Fitting a Helical Minibinder to the Loops of a Flavodoxin

A binding site made largely of loops poses a mixed chemical problem. Its exposed aromatic and aliphatic side chains invite a nonpolar partner, but its backbone groups need hydrogen bonds wherever that partner displaces water. The target here, a flavodoxin from Eubacteriales, presents such a site to a 94-residue minibinder.

Target sequence: MNRVVYVSRGGNTKKLADAIAKGAGAPAVSVEHFDPSESVDTLYVGASIYAGAIDGRLRRFLAGLKPSQVKCVVVFGTSAGKKTALPEIKSILEPKGIGVSNDEFHCRGSFLFANRGRPDGEDLRQAEAFAERTCREQK

Starting binder sequence: SKEGLLRKIRSLRENLEIIKRQRDLDEKLRMFKELNRELVAFLLFLEEEGNSDEEVREEFMSLVDDFKRFMREFRAELRRNGMHDSFFDGQENQ

In silico complex, binder last:
Amino acid sequence: MNRVVYVSRGGNTKKLADAIAKGAGAPAVSVEHFDPSESVDTLYVGASIYAGAIDGRLRRFLAGLKPSQVKCVVVFGTSAGKKTALPEIKSILEPKGIGVSNDEFHCRGSFLFANRGRPDGEDLRQAEAFAERTCREQK
Amino acid sequence: SKEGLLRKIRSLRENLEIIKRQRDLDEKLRMFKELNRELVAFLLFLEEEGNSDEEVREEFMSLVDDFKRFMREFRAELRRNGMHDSFFDGQENQ
């Protein structure tokens, strides 16, 4: 069973989460609505980078994850530049025995007047295709 | 350094206050666009340096919030004065 969770401040990560959900065949929910009693094969985790780090809400969610709940995490998200959330998420989850795929999706997202319109339709199509591919590979 | 980062954030905040007091709308718009570029550049700098300092992050994000509030007020001011600038086109999440 696959699930998609995210934290989004400005809507950029939510747009990606919806595209990821479509490609993975699973609904996207914000982290506070994730059912902790579920056992998940692949958990897609959506994160934006703000001033060098992920949102505190996402950090707390990841800190509470147990290896019995999730077999594998796949990271997606946005930032104003090229930095992604993958290294930070790995640093939280791998010591706990939760596997994190090195295969991630990242695109630039709008910040103030930079990267206007991003994620755009092509970004969303690529995110959907990423989820379709990684869903098959995790099987 | 942390002190240097906080000084830079304070400088950017001072520039925002100067912009708010500008009466010449064309100059105010030029200054606004310049500050926007500086805020983006500082964000990218913090990302590349791997900033983990919570106070720096909080102060910068507070400044960004203040800038967004000013942006809304300034767009309204431009509209009241019959000025339209394509710079604002397509900005939905800011």
């Amino acid at each position: 069973m696959n699930r998609v969770v995210y934290v989004s401040r400005g809507g950029n990560t939510k747009k990606l989460a919806d595209a990821i959900a479509k490609g993975a065949g699973a609904p996207a929910v914000s982290v506070e609505h994730f059912d902790p009693s579920e056992s998940v094969d692949t958990l897609y985790v959506g994160a934006s980078i703000y001033a060098g780090a992920i949102d505190g809400r996402l950090r707390r969610f990841l800190a509470g994850l147990k290896p019995s709940q999730v077999k594998c995490v796949v990271v997606f998200g946005t930032s104003a530049g090229k930095k992604t959330a993958l290294p930070e998420i790995k640093s939280i989850l791998e010591p706990k025995g939760i596997g994190v795929s090195n295969d991630e999706f990242h695109c630039r997202g709008s910040f103030l007047f930079a990267n206007r319109g991003r994620p755009d339709g092509e970004d969303l199509r690529q995110a959907e295709a990423f989820a379709e591919r990684t869903c098959r590979e995790q099987k | 350094s942390k002190e240097g980062l906080l000084r830079k954030i304070r400088s950017l905040r001072e520039n925002l206050e100067i912009i708010k007091r500008q009466r010449d709308l064309d100059e105010k718009l030029r200054m606004f666009k310049e500050l926007n570029r500086e805020l983006v550049a500082f964000l990218l700098f913090l990302e590349e340096e791997g900033n983990s300092d919570e106070e720096v992050r909080e102060e910068f994000m507070s400044l960004v919030d203040d800038f967004k509030r000013f942006m809304r007020e300034f767009r309204a001011e431009l509209r009241r004065n019959g000025m339209h600038d394509s710079f604002f086109d397509g900005q939905e999440n800011q």

All structures and binding outcomes below are computational estimates, and none has been measured.

At the start, the binder lays its second and third helices across two target loops, one carrying Tyr50 and Ala51, the other Phe111, Leu112 and Phe113. Helix 2 also reaches target Ala80, and the binder's C-terminal tail lies against target Phe113. Each step alters the running best, which is initially this starting design.

Step 1. The binder bearing Q94K is predicted to stick to the target about as well as the running best. Gln94, the binder's last residue, only grazes target Ser110, and lysine finds no lasting partner for its added charge. Elsewhere, binder Arg57 comes against target Tyr50. The change is not kept.

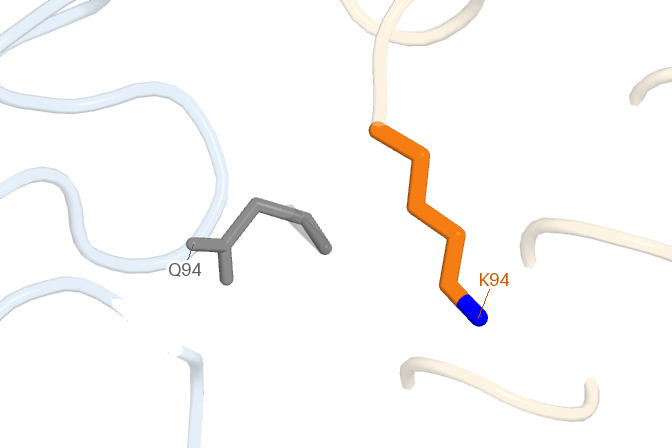
Q94K is shown with the old binder overlaid on the new pose, the old side chain gray and the new one orange; target residues, blue in close-ups, are too distant to appear. The close-ups each come from a single predicted structure, whose polar contacts are dashed; a bond that most other predictions lack is treated as absent in the text.

Step 2. Relative to the running best, L39M with Q94N makes a roughly equivalent binder in the prediction. On binder helix 2, methionine rests against target Leu112 as leucine does, one nonpolar chain standing in for another. In the tail, Asn94 merely brushes target Gly10, Asn12 and Ser110. Neither change is carried forward.

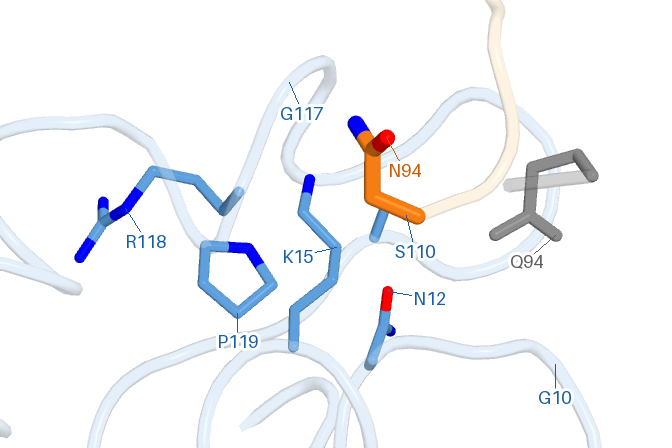
Q94N is shown near target Gly10, Asn12 and Ser110, with the old binder overlaid on the new pose.

Step 3. The variant with R57V and F67W is expected to keep about the affinity of the running best. Both positions lie on binder helix 3, and both retain their partners, target Ala51 for position 57 and target Leu112 for position 67. Valine removes a positive charge near target Arg59, and binder Asn36 gains a hydrogen bond to the backbone of target Leu112, while binder Glu47 leaves target Ile49. These effects may be small or may cancel. The starting design stays.

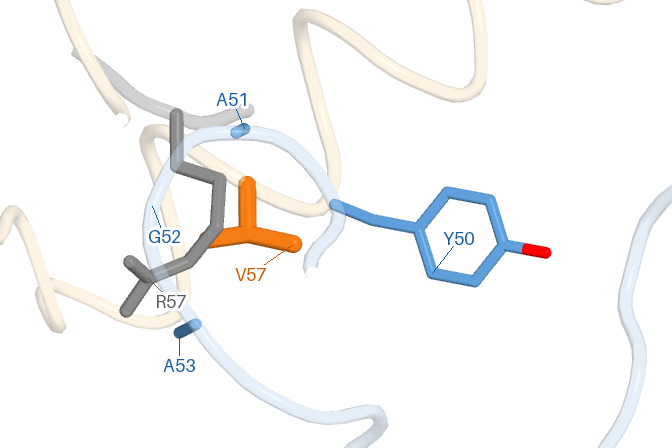
R57V is shown beside target Tyr50, Ala51, Gly52 and Ala53.

Step 4. After N93D, the modelled binder holds on to the target about as tightly as the running best does. Asn93 in the tail touches target Gly10, whereas aspartate makes no persistent contact, so that touch seems to be worth little. Binder Arg57 also moves clear of target Arg59. The change is set aside.

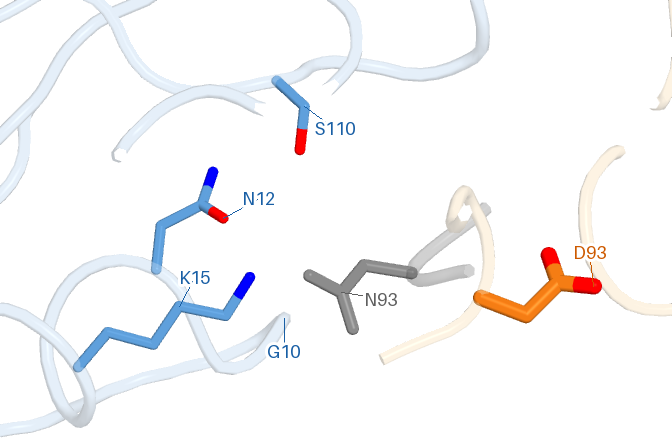
N93D is shown with target Gly10, Asn12, Lys15 and Ser110.

Step 5. Engineered into the running best, L46I preserves predicted binding. Both isomers meet target Ala51 from binder helix 2, suggesting that this contact tolerates a shift in side-chain branching. Binder Arg57 again picks up target Tyr50. Leucine is retained.

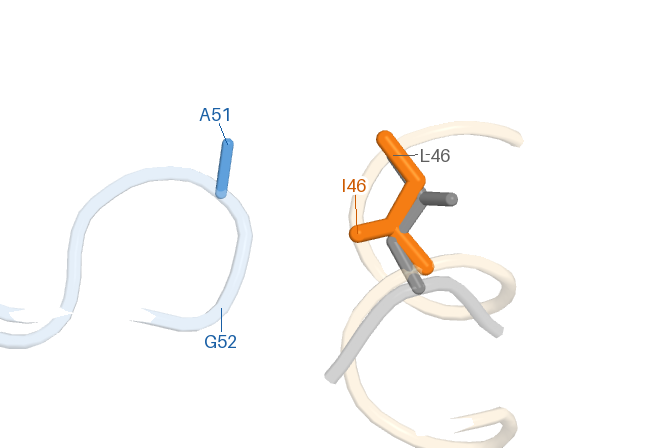
L46I is shown next to target Ala51 and Gly52.

Step 6. The binder bearing L43M is predicted to stick to the target far better than the running best. Leu43, on binder helix 2, sits between target Ala51 and Phe111, bridging the two loops, and methionine keeps both partners. Its longer, unbranched chain may fit this junction better and let neighboring residues settle, although the contacts alone do not explain so large a gain. Binder Glu47 now meets target Lys83, and binder Arg57 meets target Tyr50 while approaching the like charge of target Arg9. This variant becomes the running best.

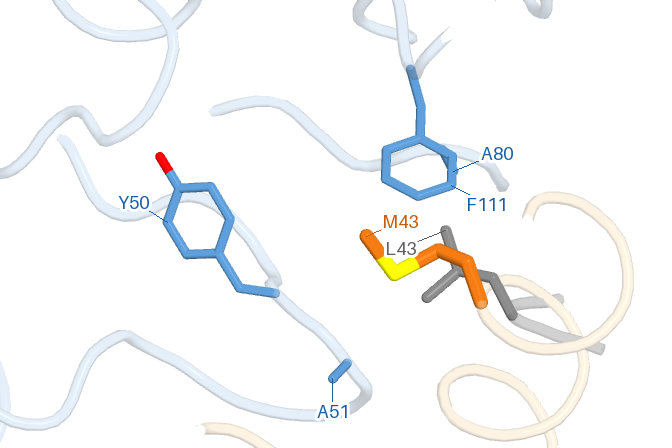
L43M is shown among target Tyr50, Ala51, Ala80 and Phe111.

Step 7. Relative to the running best, M61R makes a better binder in the prediction. On binder helix 3, methionine and arginine both lie against target Arg9 and Tyr50. Simple charge pairing does not explain the gain, since the new arginine is near a like charge and binder Glu58 loses its salt bridge to target Arg9. However, binder Arg57 shifts away from target Arg9 and Tyr50 onto target Ala53. That rearrangement, or a good fit of arginine against the tyrosine ring, may outweigh the cost. M61R is carried forward with L43M.

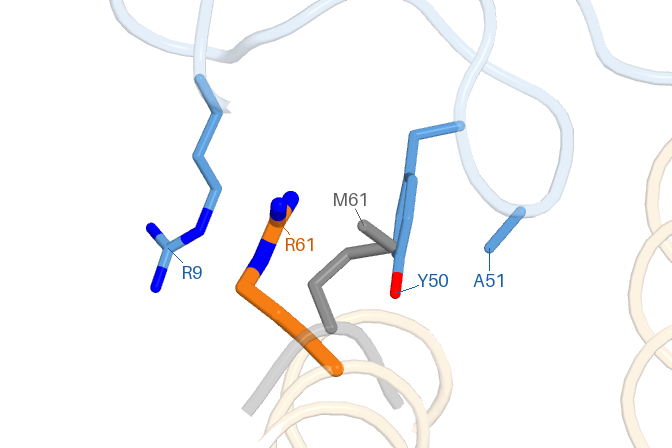
M61R is shown with target Arg9, Tyr50 and Ala51.

Step 8. The variant with E47A and D89E is expected to lose affinity for the target. In the running best, Glu47 on helix 2 hydrogen-bonds to the backbone of target Gly81, Lys82 and Lys83, a natural role for a carboxylate facing a loop's amide groups. Alanine still touches target Lys83 but cannot form these bonds. Tail position 89 only skims target Arg116 with either acid. The lost bonds are therefore the likelier cause, though the changes are not tested separately. Both are discarded.

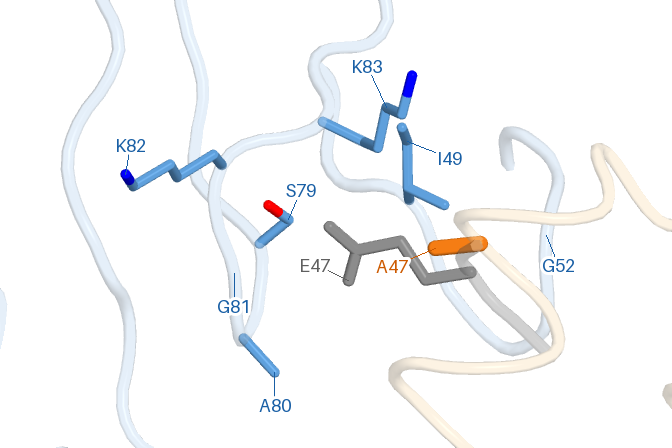
E47A is shown with target Ile49 and the stretch from Ser79 to Lys83.

Step 9. After F32Y and M71R, the modelled binder holds on about as tightly as the running best does. Phe32 on helix 2 and Met71 on helix 3 both contact target Phe113. Their replacements give up that contact, with Arg71 just reaching target Leu112, and binder Phe88 also leaves the ring. Binder Arg37 and Val40 meet target Phe113 instead, which suggests that it can be covered in more than one way. Neither change is kept.

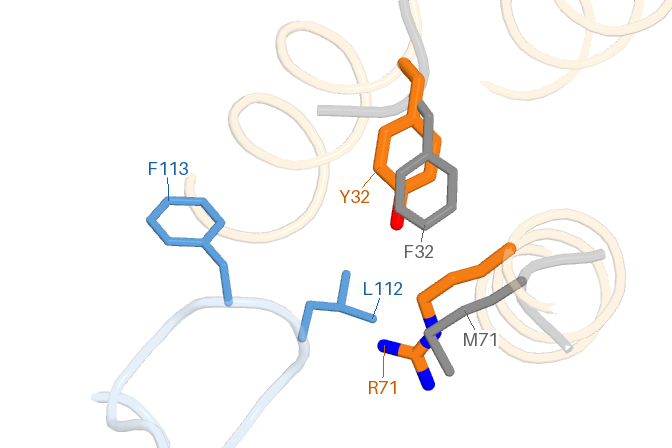
F32Y and M71R are shown with target Leu112 and Phe113.

Step 10. Engineered into the running best, N51I loosens predicted binding. Binder Asn51, in the loop after helix 2, hydrogen-bonds to the backbone of target Ala51. The isoleucine side chain has no polar group and makes only glancing contact with target Ala51, Gly52 and Ala53. Binder Arg57 gains a bond to the backbone of target Ala51, apparently without making up the loss. Asparagine stays.

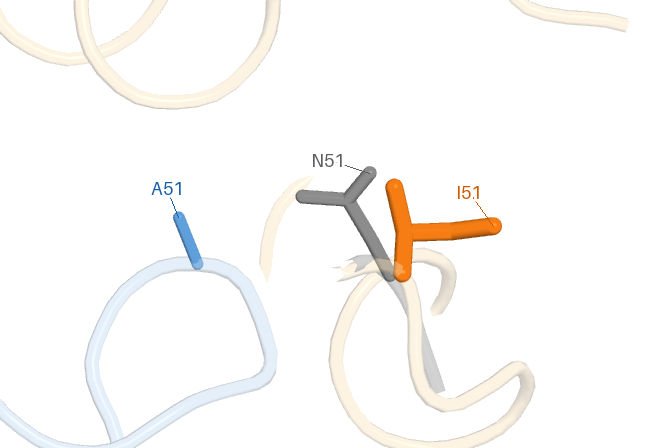
N51I is shown beside target Ala51.

Step 11. The binder bearing V64W and Q91M is predicted to stick far worse than the running best. Val64 on helix 3 rests on target Phe111, and tryptophan extends to target Tyr50 as well. In the tail, Met91 adds target Leu112 and Arg116 to glutamine's contact with Phe113. Meanwhile, binder Met43 loses target Tyr50, binder Phe32 loses target Phe113, and binder Asn51 loses its hydrogen bond. The bulky indole plausibly disrupts the existing fit, although Q91M may share the blame. Both changes are dropped.

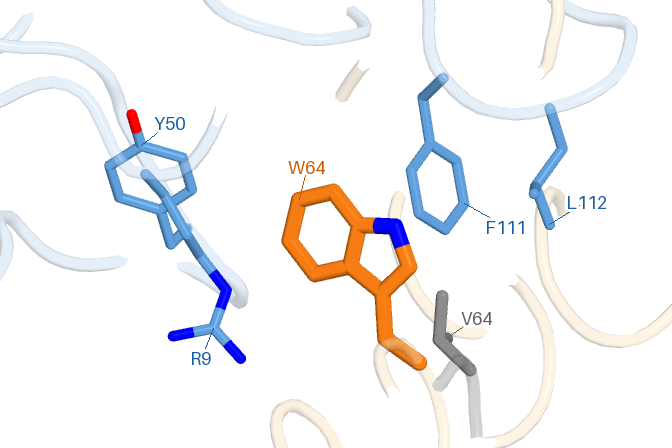
V64W is shown among target Arg9, Tyr50, Phe111 and Leu112.

Step 12. Relative to the running best, L44T with F87W makes a far poorer binder in the prediction. Leu44 on helix 2 reaches target Ala80, which the shorter, more polar threonine does not. Nearby, binder Glu47 shifts from target Gly81 toward Ile49 and loses its bonds to the backbone of target Lys82 and Lys83. In the tail, Trp87 keeps phenylalanine's contact with target Phe113 and its backbone hydrogen bond to target Arg116. The evidence points toward L44T without isolating it. Neither change is kept.

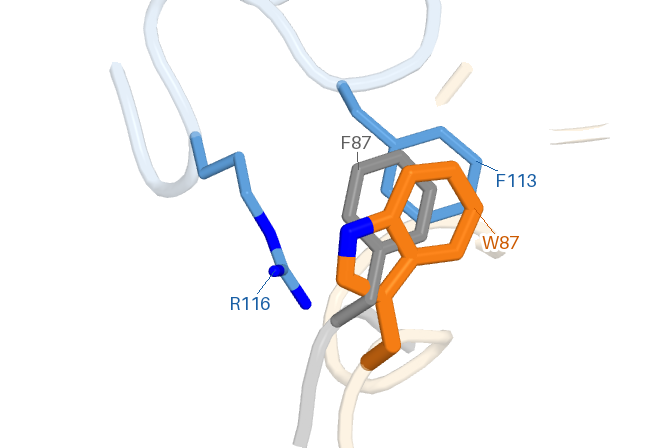
F87W is shown with target Phe113 and Arg116.

Step 13. The variant with S52R and F87L is expected to gain affinity for the target. Binder Ser52, in the loop after helix 2, has no regular partner, but arginine is long enough to lie against target Glu88 and form a salt bridge. Binder Leu87 preserves the contacts with target Phe113 and Arg116, and binder Glu47 adds a bond to the backbone of target Ala80. The new charge pair is an attractive explanation, but the smaller residue at 87 may also help. Both changes enter the running best.

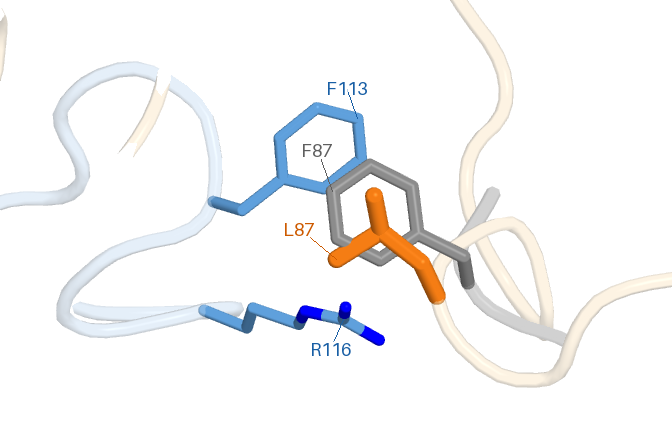
F87L is shown with target Phe113 and Arg116.

Step 14. After Q94L, the modelled binder holds on about as tightly as the running best does. The terminal glutamine has no stable contact here, while leucine reaches target Phe113. A chain end is often mobile, which may be why lysine, asparagine and leucine all make so little difference. The change is not kept.

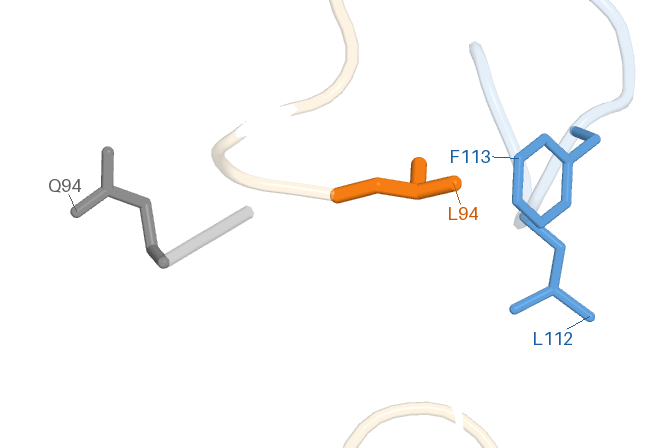
Q94L is shown near target Leu112 and Phe113, with the old binder overlaid on the new pose.

Step 15. Engineered into the running best, F60A greatly loosens predicted binding. Phe60 on binder helix 3 sets its ring against target Phe111, whereas alanine manages only a faint contact with target Ala51. Binder Leu46 also loses target Ala51, and binder Glu47 loses its bond to target Ala80 and its packing against Gly81. Removing the ring probably leaves a hollow that unsettles the interface. New contacts from binder Val40 to target Leu112 and from binder Ser86 to target Arg116 do not compensate. Phenylalanine stays.

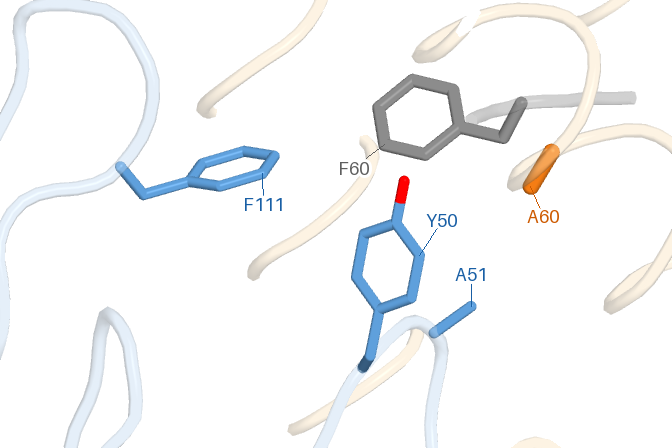
F60A is shown among target Tyr50, Ala51 and Phe111.

Step 16. The binder bearing L5K is predicted to stick about as well as the running best. Position 5 lies on binder helix 1, and neither side chain engages the target, which fits the lack of effect. The change is set aside.

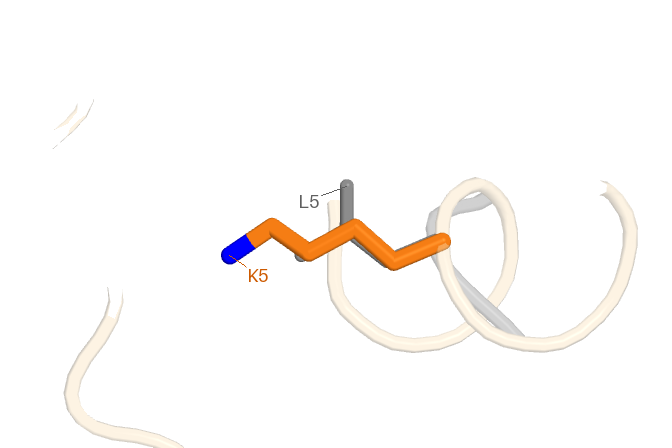
L5K is shown with no target residue near enough to be drawn.

Step 17. Relative to the running best, N36P makes a roughly equivalent binder in the prediction. Proline keeps asparagine's contact with target Phe113, while binder Val40 gains target Leu112 and binder Phe88 loses target Phe113. Proline usually strains a helix, and the contacts do not explain why helix 2 tolerates it here. The change is not kept.

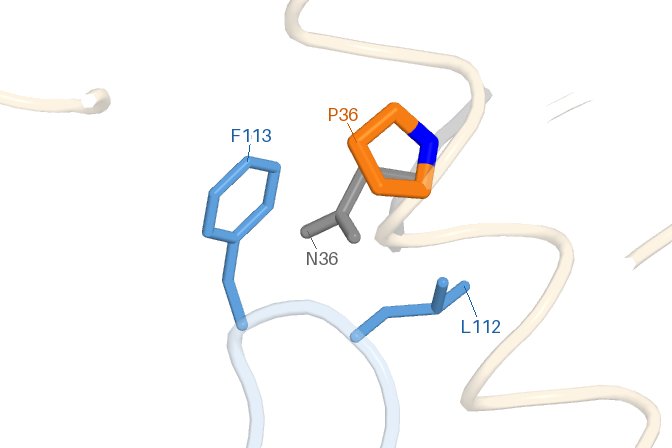
N36P is shown beside target Leu112 and Phe113.

The best design overall is that of step 13. It carries L43M, S52R, M61R and F87L, has a confidently modelled interface, and is predicted to bind far better than the starting design.

Final binder sequence: SKEGLLRKIRSLRENLEIIKRQRDLDEKLRMFKELNRELVAFMLFLEEEGNRDEEVREEFRSLVDDFKRFMREFRAELRRNGMHDSLFDGQENQ

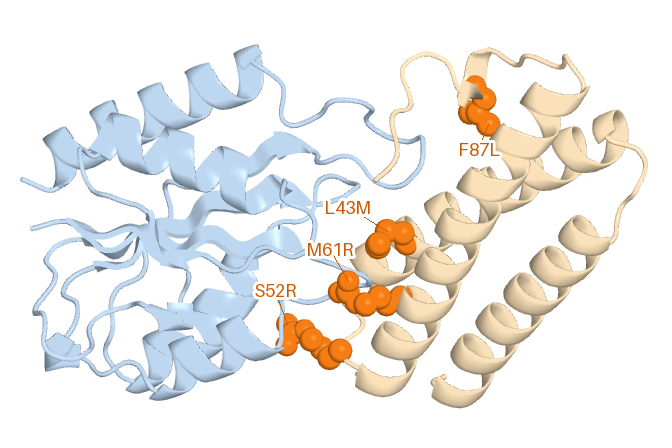
The whole final complex is shown with the target pale blue, the binder pale orange, and the side chains that differ from the start as orange spheres.

For this target, the predictions favor a closely fitted nonpolar center over target Tyr50, Ala51 and Phe111. On the binder, that means flexible methionine at 43, an aromatic ring at 60 and probably a compact residue such as valine at 64. Binder Leu39, Phe67 and Lys68 cover target Leu112, while the covering of target Phe113 appears more adaptable.

Around this center, the predictions favor polar side chains that meet the target's backbone. Binder Glu47 engages target Ser79 through Lys83, perhaps supported by binder Leu44, and binder Asn51 bonds to target Ala51. Arginine is favored at binder position 61, against target Tyr50, and also at 52, opposite target Glu88, at least in company with Leu87.

The predictions argue against hollowing out binder position 60 or removing the hydrogen-bonding group at 51. Less certainly, because the changes come in pairs, they argue against losing the carboxylate at 47, shortening 44 or crowding 64. Changes at the tip of the binder's tail bring no predicted gain, even when they add a contact.